# A nanobody against a stress responsive A/B barrel domain

An arginine stood on a strand near the end of our target's chain, offering a partner both a positive charge and a backbone to pair with. The target was a stress responsive A/B barrel domain from an unclassified Ruminococcus, and the binder was a nanobody.

The target sequence: MVRHVIIWDLKDELTAEQKREAAAKIKSGLEALKGVVEGLKEISVVTKILDTSNGSLMLDSVFEDEKALAYYADHPEHVKVKNYVATVVKSRKCVDYKI

The starting nanobody: QVQLVESGGGVVQAGGSLRLSCAASGSISSITEMAWYRQAPGNVRRLVAAINSRNGRTNYEDSVRGRFTISRDNAENTVSLQMNSLKPEDTAIYYCNVLARDRSRRVETYSWGQGTQVTVSS

A model of the two together, with the target as the first chain:
């Protein structure tokens, strides 16, 4: 299995309310992909982050294998969320590894 | 830091064509994706077309499929949008978007152009 982890920073110009709304929309959009994307085993977006954090929110997901991760990357329903992410996020860091 | 310079916008009659161009410069180690978004007054910014810089795969909004073509020149770090059969509803500010890693940071950053106006008169 493959674990796919993303840490995002939301755009600085967003207000606190706009950041909460963006994080909630990313969470709901990505978590809705479970049962839709073949080979996606687990997906969770953490949006309630302690003040000691320097990231804004985190994706933690598990895929059957690297092929399932690649299939997810271009899946139409994931791409819709990815396009929204581009409008509210300034940066991302990604770690993918076998488990 | 990544800078984006857009060009090619303007006023055109319905049925006409325009070609948008966006050149990315600055401290770039790799580009992951290049895209065009658009925003009409009172609306949210929405994807028009995207191209994956590694494999060349493209994604288009349904309303522009078959009329618009996104292409890239990796040697020049340039993305273009050929817009054919333009309609009044294509009127918007078009924004270049690039997801890239720069040399001074170990993260990928989203960079946006200033926007270029496209106006399609009937």
């Amino acid at each position: 299995m493959v674990r796919h982890v993303i840490i995002w920073d939301l755009k600085d110009e967003l207000t606190a309310e706009q950041k909460r709304e963006a994080a909630a929309k990313i969470k709901s959009g990505l978590e809705a992909l479970k049962g839709v994307v073949e080979g996606l085993k687990e997906i969770s977006v953490v949006t309630k982050i302690l003040d000691t954090s320097n990231g804004s929110l985190m994706l933690d997901s598990v895929f059957e294998d690297e092929k399932a991760l690649a299939y997810y990357a271009d899946h139409p329903e994931h791409v819709k969320v990815k396009n929204y992410v581009a409008t509210v996020v300034k940066s991302r860091k990604c770690v993918d590894y076998k488990i | 830091q990544v800078q984006l310079v857009e060009s090619g916008g303007g006023v055109v009659q319905a049925g006409g064509s325009l070609r948008l161009s966006c050149a990315a410069s600055g401290s770039i180690s790799s580009i992951t994706e290049m895209a065009w978004y658009r925003q009409a007054p009172g609306n949210v910014r929405r994807l028009v077309a995207a191209i994956n810089s590694r494999n060349g795969r493209t994604n288009y909004e349904d309303s522009v499929r078959g009329r618009f073509t996104i292409s890239r020149d990796n040697a020049e770090n340039t993305v273009s949008l050929q817009m054919n059969s333009l309609k009044p509803e294509d009127t918007a500010i078009y924004y270049c978007n690039v997801l890239a890693r720069d040399r001074s940071r170990r993260v990928e950053t989203y960079s946006w152009g200033q926007g270029t106006q496209v106006t399609v008169s009937s």

Every structure was predicted, and every verdict on binding was computed from those structures, with nothing measured. Numbering is sequential along each chain, with no antibody scheme.

That arginine was Arg92. The binder's CDR3 ran along its strand, while CDR1, CDR2 and the framework met helical residues from the target's Asp74 to Thr87. Substitutions were always in the binder, and the residues they touched belong to the target.

## Leucine in place of Tyr110

Tyr110, in CDR3, packed on Ala86, Val89 and Lys90 and paired backbones with Lys90. Relative to the starting design, the leucine mutant was predicted to bind far worse. It kept the backbone bond but packed only on Ala86, and the binder's Tyr37 lost Asn83 and Thr87. Leucine seemed too small to replace the ring.

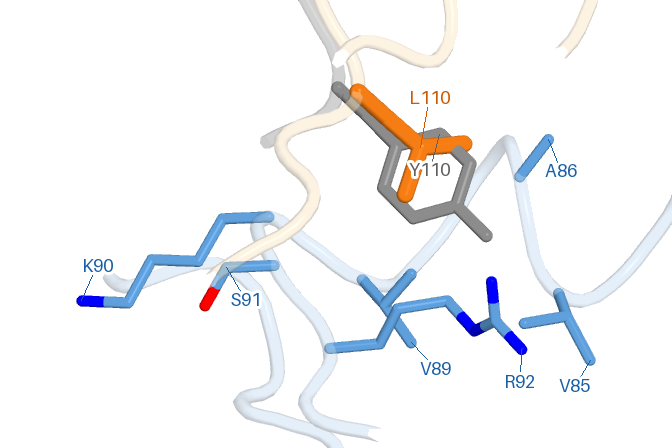
Leucine (new, orange) in place of Tyr110 (old, gray), with the target's Ala86, Val89 and Lys90 in blue. Dashes in these pictures mark polar contacts in a single prediction; the text goes by what most predictions agree on, which may be fewer bonds.

## Aspartate in place of Glu108

Glu108, also in CDR3, held Arg92 by a salt bridge and a backbone hydrogen bond. Our model estimated that aspartate left binding about unchanged. It kept both and added packing on Arg92, so either acid apparently served. Glutamate stayed.

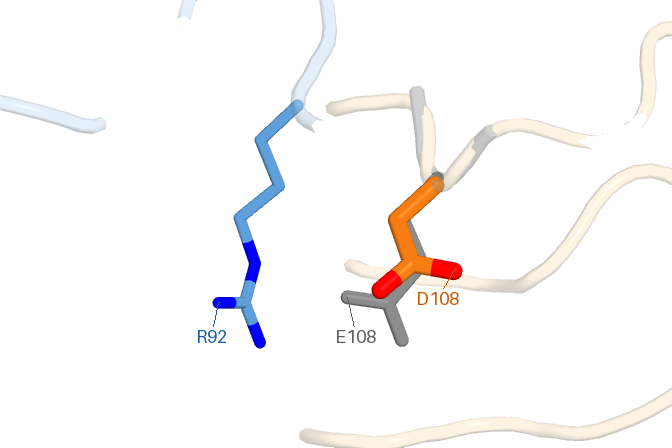
Aspartate in place of Glu108, beside the target's Arg92.

## Alanine in place of Arg57

In CDR2, Arg57 packed on Asp74 and formed a salt bridge with it. The alanine mutant's predicted affinity came out about even. Alanine hardly reached Asp74, but the binder's Asn52 gained a hydrogen bond there, perhaps compensating. Arginine stayed.

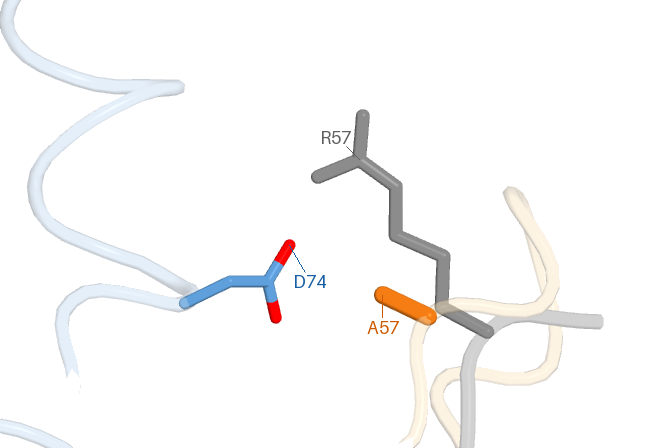
Alanine in place of Arg57, near the target's Asp74.

## Aspartate in place of Glu108, threonine in place of Tyr110

These positions paired backbones with Arg92 and Lys90, respectively. With both substitutions in place, predicted binding fell steeply, and the model could not place the binder reliably. Since aspartate alone had been tolerated, losing the ring was the likelier cause.

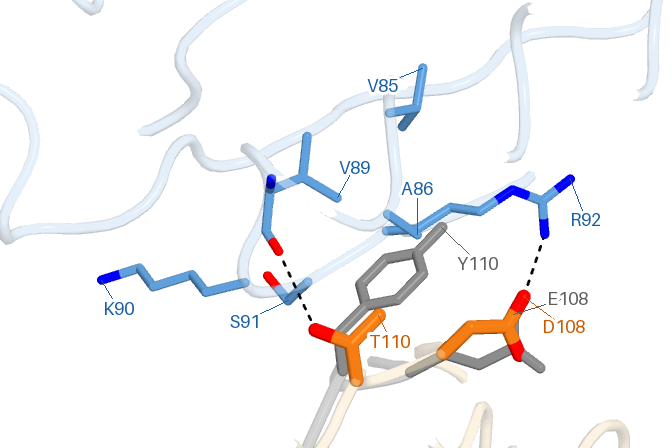
Aspartate in place of Glu108 and threonine in place of Tyr110, with the target's Ala86, Lys90 and Arg92.

## Glutamate in place of Arg106, valine in place of Thr109

In CDR3, Arg106 grazed Lys93, and Thr109 grazed Lys90 and Ser91. This mutant was expected to bind about as well as the starting design. Glu106 formed a salt bridge with Lys93, perhaps too exposed to matter, while Val109 remained peripheral. Neither was kept.

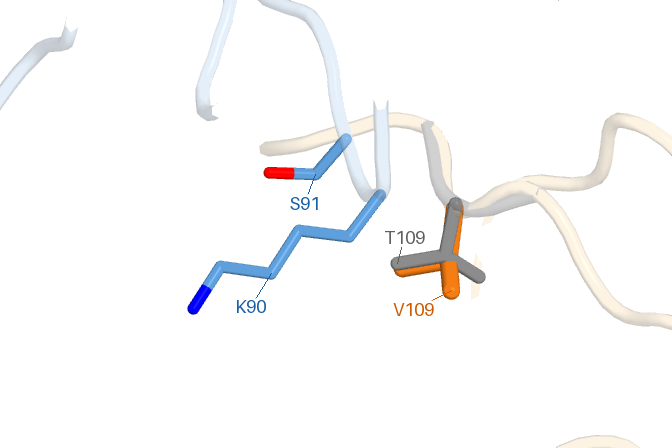
Valine in place of Thr109, near the target's Lys90 and Ser91.

## Arginine in place of Asn59 and of Leu99

Asn59, in CDR2, brushed Val79 and Asn83, while Leu99, in CDR3, packed on Arg92. Our model estimated no real change in binding, and neither arginine was retained. Arg59 packed on Val79 and hydrogen-bonded to Asn83. However, both arginines lay near Lys82, Arg99 also neared Arg92, and the binder's Glu33 lost its salt bridge to Lys82. Repulsion may have cancelled the gains.

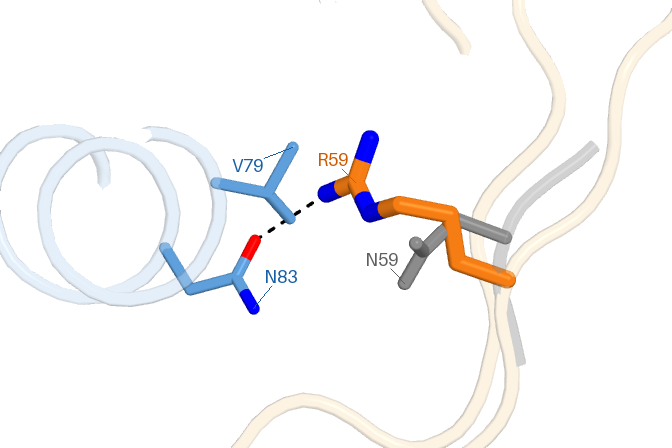
Arginine in place of Asn59, with the target's Val79 and Asn83.

## Tyrosine in place of Asn97, tryptophan in place of Glu108

Asn97, in CDR3, only skimmed Ala86, and Glu108 paired with Arg92. This mutant's predicted affinity came out behind the starting design's. Tyr97 packed on Ala86, and Trp108 on Arg92 and Cys94, with the backbone bond intact. The added packing possibly failed to repay the lost salt bridge, though neither substitution was tested alone.

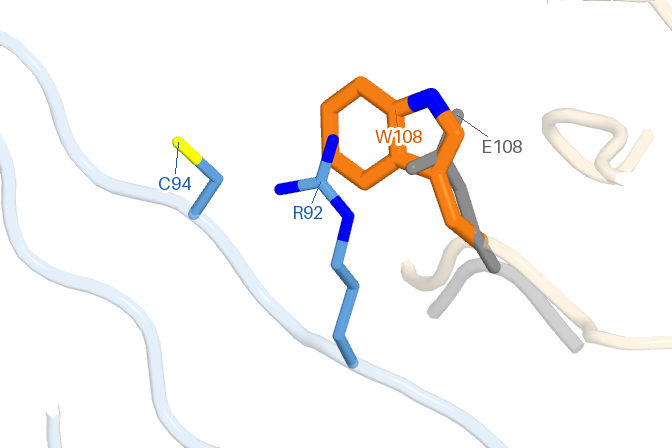
Tryptophan in place of Glu108, against the target's Arg92 and Cys94.

## Glutamate in place of Val107

Val107, in CDR3, packed on Lys93. With glutamate in place, predicted binding rose, making this the best design so far. Glu107 packed on Ser91 as well as Lys93, but it formed no salt bridge and sat near the like charge of Asp9, so the contacts explained the gain poorly.

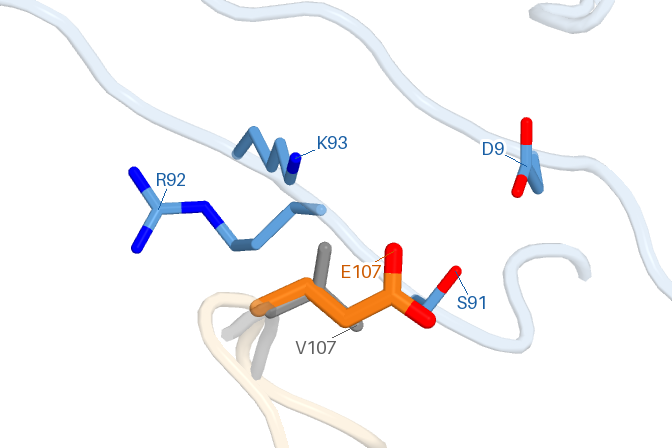
Glutamate in place of Val107, among the target's Asp9, Ser91 and Lys93.

## Phenylalanine in place of Thr32, aspartate in place of Glu108

Thr32, in CDR1, had no steady contact, while Glu108 still held Arg92. Relative to the best design so far, this mutant was predicted to bind better, and both substitutions were carried forward. Phe32 just brushed Arg92, and Asp108 packed on it while keeping both bonds.

Hydrogen bonds appeared from the binder's Asn52 to Asp74, Arg106 to Lys93, and Tyr110 to Trp8, although Leu99 and Glu107 lost some packing. The shorter acid may have drawn the loop closer, but it had been neutral alone earlier, so neither substitution could claim the credit.

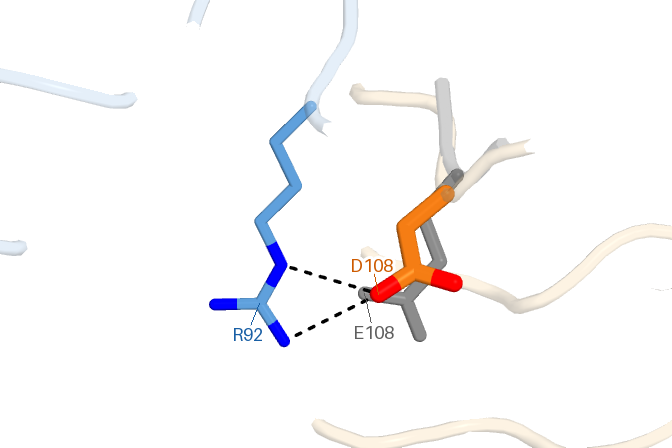
Aspartate in place of Glu108, facing the target's Arg92.

## Methionine in place of Glu107

Glu107 now lay near Asp9 with little packing. Our model estimated that methionine left binding much as it was. It only skimmed Ser91, Arg92 and Lys93, and the binder's Arg106 lost its backbone bond to Lys93, perhaps offsetting any relief from repulsion. Glutamate stayed.

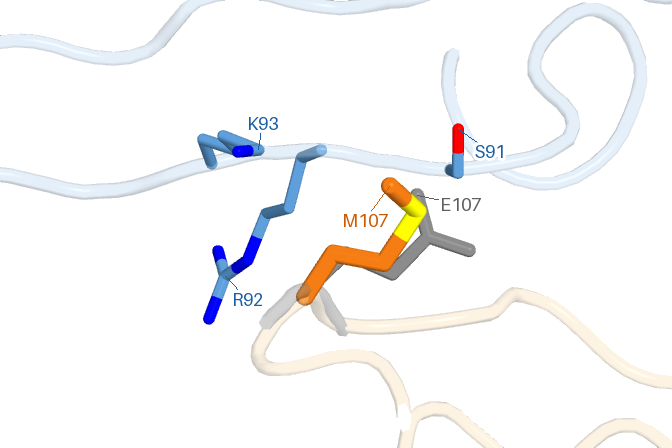
Methionine in place of Glu107, alongside the target's Ser91, Arg92 and Lys93.

## Isoleucine in place of Phe32, glutamate in place of Asp108

Phe32 lightly touched Arg92, and Asp108 gripped it. The mutant's predicted affinity came out behind the best design so far. Ile32 made no steady contact, and Glu108 kept its bonds but lost its packing. The recently gained hydrogen bonds to Asp74, Lys93 and Trp8 vanished, suggesting that they depended on one or both replaced residues.

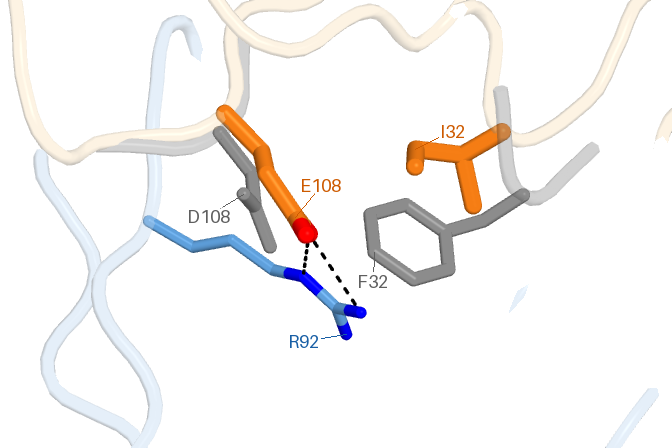
Isoleucine in place of Phe32 and glutamate in place of Asp108, with the target's Arg92.

## Lysine in place of Leu99, arginine in place of Tyr110

Leu99 grazed Arg92, while Tyr110 now hydrogen-bonded to Trp8 and packed on it, Val85, Ala86 and Val89 through Arg92. With both substitutions in place, predicted binding fell sharply, and no trustworthy pose emerged. Removing the ring while adding positive charge to face an already basic patch was a plausible cause.

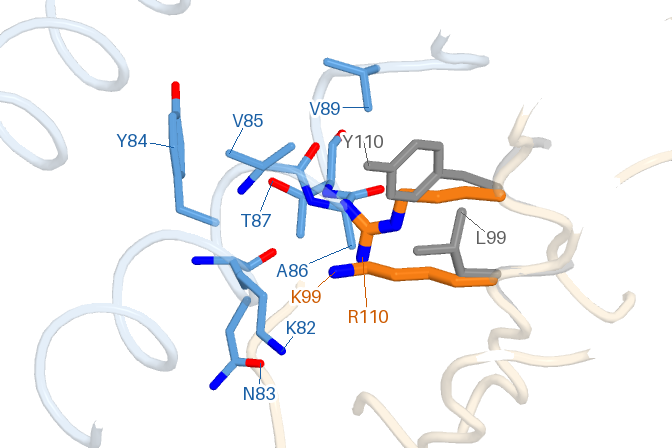
Lysine in place of Leu99 and arginine in place of Tyr110, laid onto the earlier pose by the target's Lys82, Ala86 and Val89.

## Valine in place of Glu107

Glu107 still sat near Asp9. Relative to the best design so far, the valine mutant was predicted to bind about the same and was set aside. Valine packed on Lys93, while the binder's Arg106 lost its bond there. Glutamate's earlier advantage had apparently depended on the surrounding sequence.

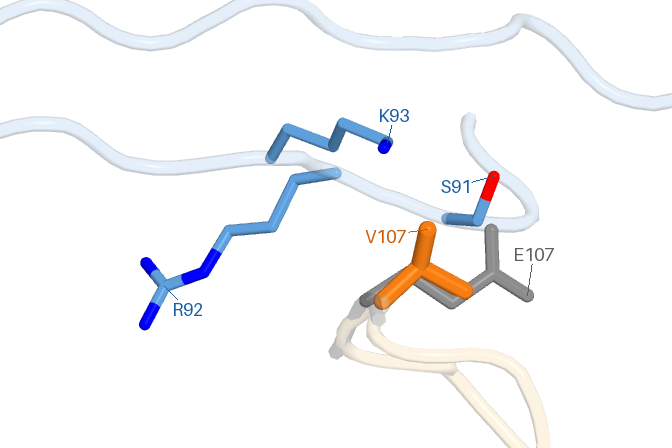
Valine in place of Glu107, with the target's Ser91, Arg92 and Lys93.

## Isoleucine in place of Asn59, phenylalanine in place of Tyr110

Asn59 packed on Val79, and Tyr110 reached from Trp8 to Arg92. Our model estimated that this pair diminished binding. Ile59 still packed on Val79. Phe110 kept its backbone bond and much of the packing but lost Trp8 and its packing on Lys90, and the binder's Tyr37 lost Thr87. The missing hydroxyl was the likelier cause, though it was not isolated.

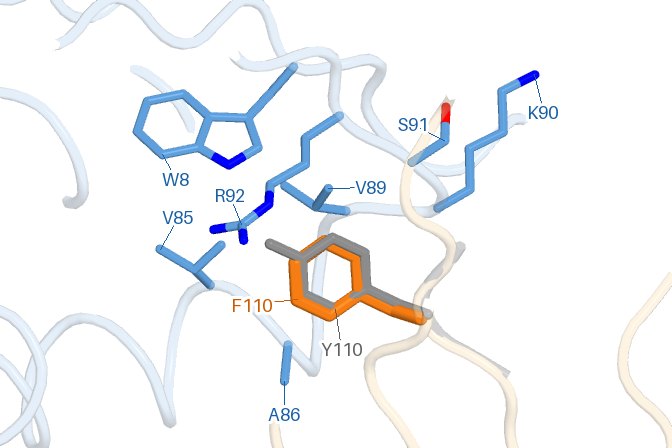
Phenylalanine in place of Tyr110, among the target's Trp8, Ala86, Val89 and Lys90.

## Threonine in place of Asp108

Asp108 held Arg92 through charge, packing and backbone. The threonine mutant's predicted affinity came out far behind. Of those contacts only the backbone bond survived, and the binder's Tyr110 let go of Trp8, as Arg106 did of Lys93. The acid seemed to anchor the whole loop.

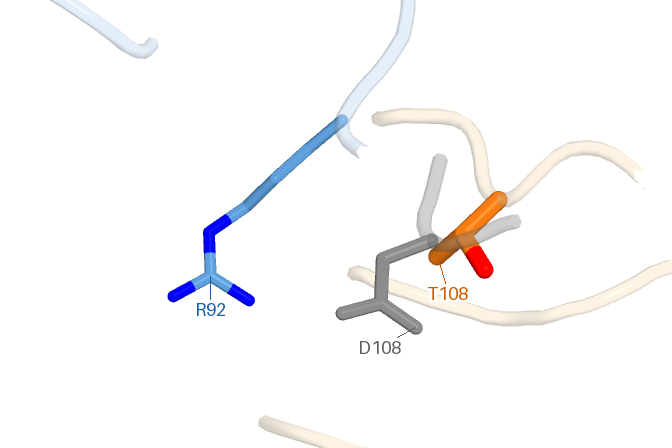
Threonine in place of Asp108, opposite the target's Arg92.

## Tyrosine in place of Asn52, glutamine in place of Arg106

Asn52, in CDR2, hydrogen-bonded to Asp74, and Arg106 made a backbone bond to Lys93. With both substitutions in place, predicted binding fell. Gln106 preserved its bond, whereas Tyr52 gave up Asp74 to pack on Val79, which made it the more likely culprit.

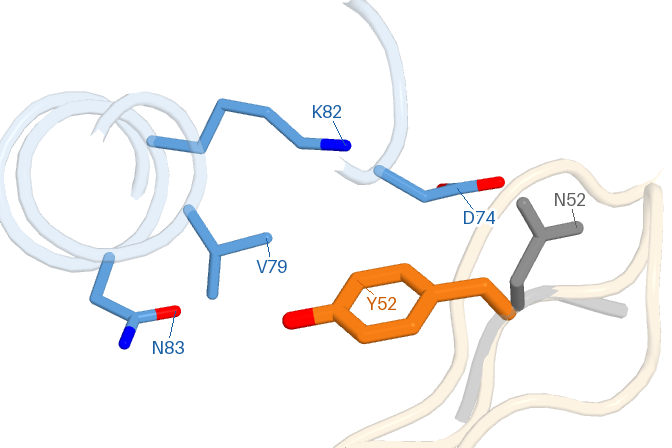
Tyrosine in place of Asn52, near the target's Asp74 and Val79.

## Threonine in place of Asn55, valine in place of Glu107

Asn55, in CDR2, also hydrogen-bonded to Asp74, and Glu107 neighbored Asp9. This mutant was expected to bind about as well as the best design so far. Threonine's hydroxyl could evidently take over the hydrogen bond, and valine again packed on Lys93. Neither was carried forward.

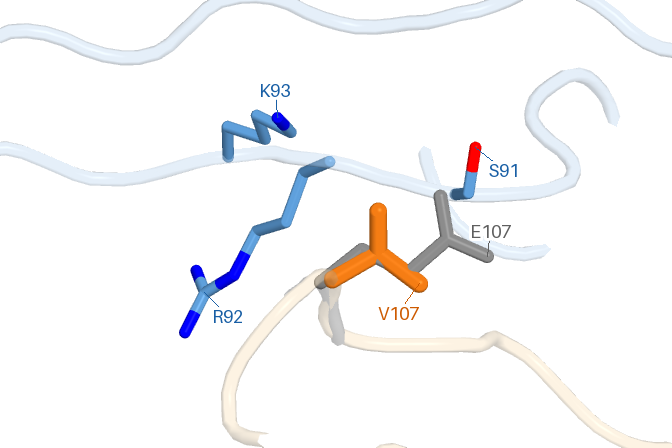
Valine in place of Glu107, next to the target's Ser91, Arg92 and Lys93.

## Phenylalanine in place of Glu33, lysine in place of Arg106

Glu33, in CDR1, formed a salt bridge with Lys82, and Arg106 bonded to Lys93. Our model estimated that binding hardly moved, so the pair was dropped. Lys106 only grazed Lys93, while Phe33 packed on Lys82, whose long hydrocarbon stem may have suited a ring.

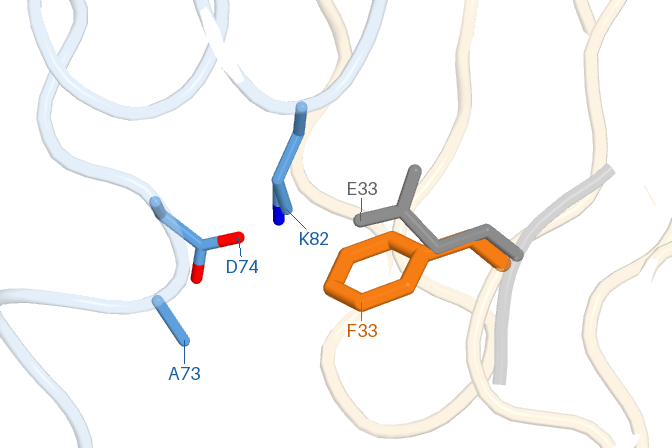
Phenylalanine in place of Glu33, with the target's Asp74 and Lys82.

## Alanine in place of Arg57, isoleucine in place of Glu107

Arg57 by now packed on Asp74 without a salt bridge, and Glu107 remained near Asp9. The mutant's predicted affinity came out ahead, and both substitutions were kept. Ala57 still packed on Asp74, while Ile107 packed on Ser91 and removed the like charge. Yet methionine and valine had removed that charge without benefit, and alanine alone had earlier been neutral, so the gain may have needed isoleucine's shape or both substitutions together.

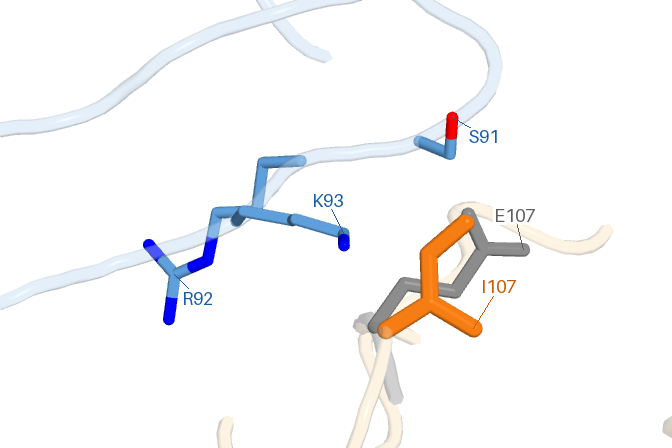
Isoleucine in place of Glu107, beside the target's Ser91, Arg92 and Lys93.

## What the target wanted

That last mutant was the best overall, carrying Phe32, Ala57, Ile107 and Asp108. Its interface was confidently modelled, and it was predicted to bind far better than the starting design.

The final sequence: QVQLVESGGGVVQAGGSLRLSCAASGSISSIFEMAWYRQAPGNVRRLVAAINSRNGATNYEDSVRGRFTISRDNAENTVSLQMNSLKPEDTAIYYCNVLARDRSRRIDTYSWGQGTQVTVSS

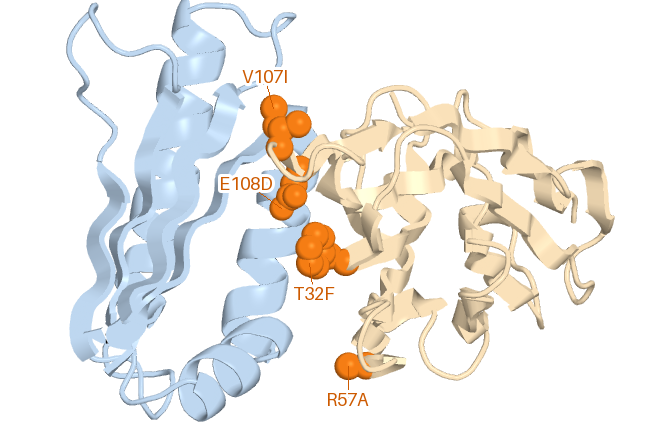
The final complex, with the target pale blue, the binder pale orange and the side chains that differ from the start as orange spheres.

Above all, the predictions favored two CDR3 anchors, each pairing backbones with the target's strand. Position 108 needed an acid facing Arg92, with aspartate preferred in the company of Phe32. Position 110 needed tyrosine, its ring spread over Ala86 and Val89 through Arg92 and its hydroxyl available to Trp8.

Along the helical face, they favored small polar side chains at 52 and 55 to hydrogen-bond with Asp74, with alanine sufficient at 57. The binder's Tyr37 and Leu47 lay against Asn83, with Tyr37 also on Thr87, but were never varied. Positions 33, 106, 107 and 109 were more forgiving.

The predictions argued against replacing Tyr110 or removing the charge at 108 and, less certainly, against bulk at 52. Extra positive charge near the target's Lys82 and Arg92 brought no predicted gain.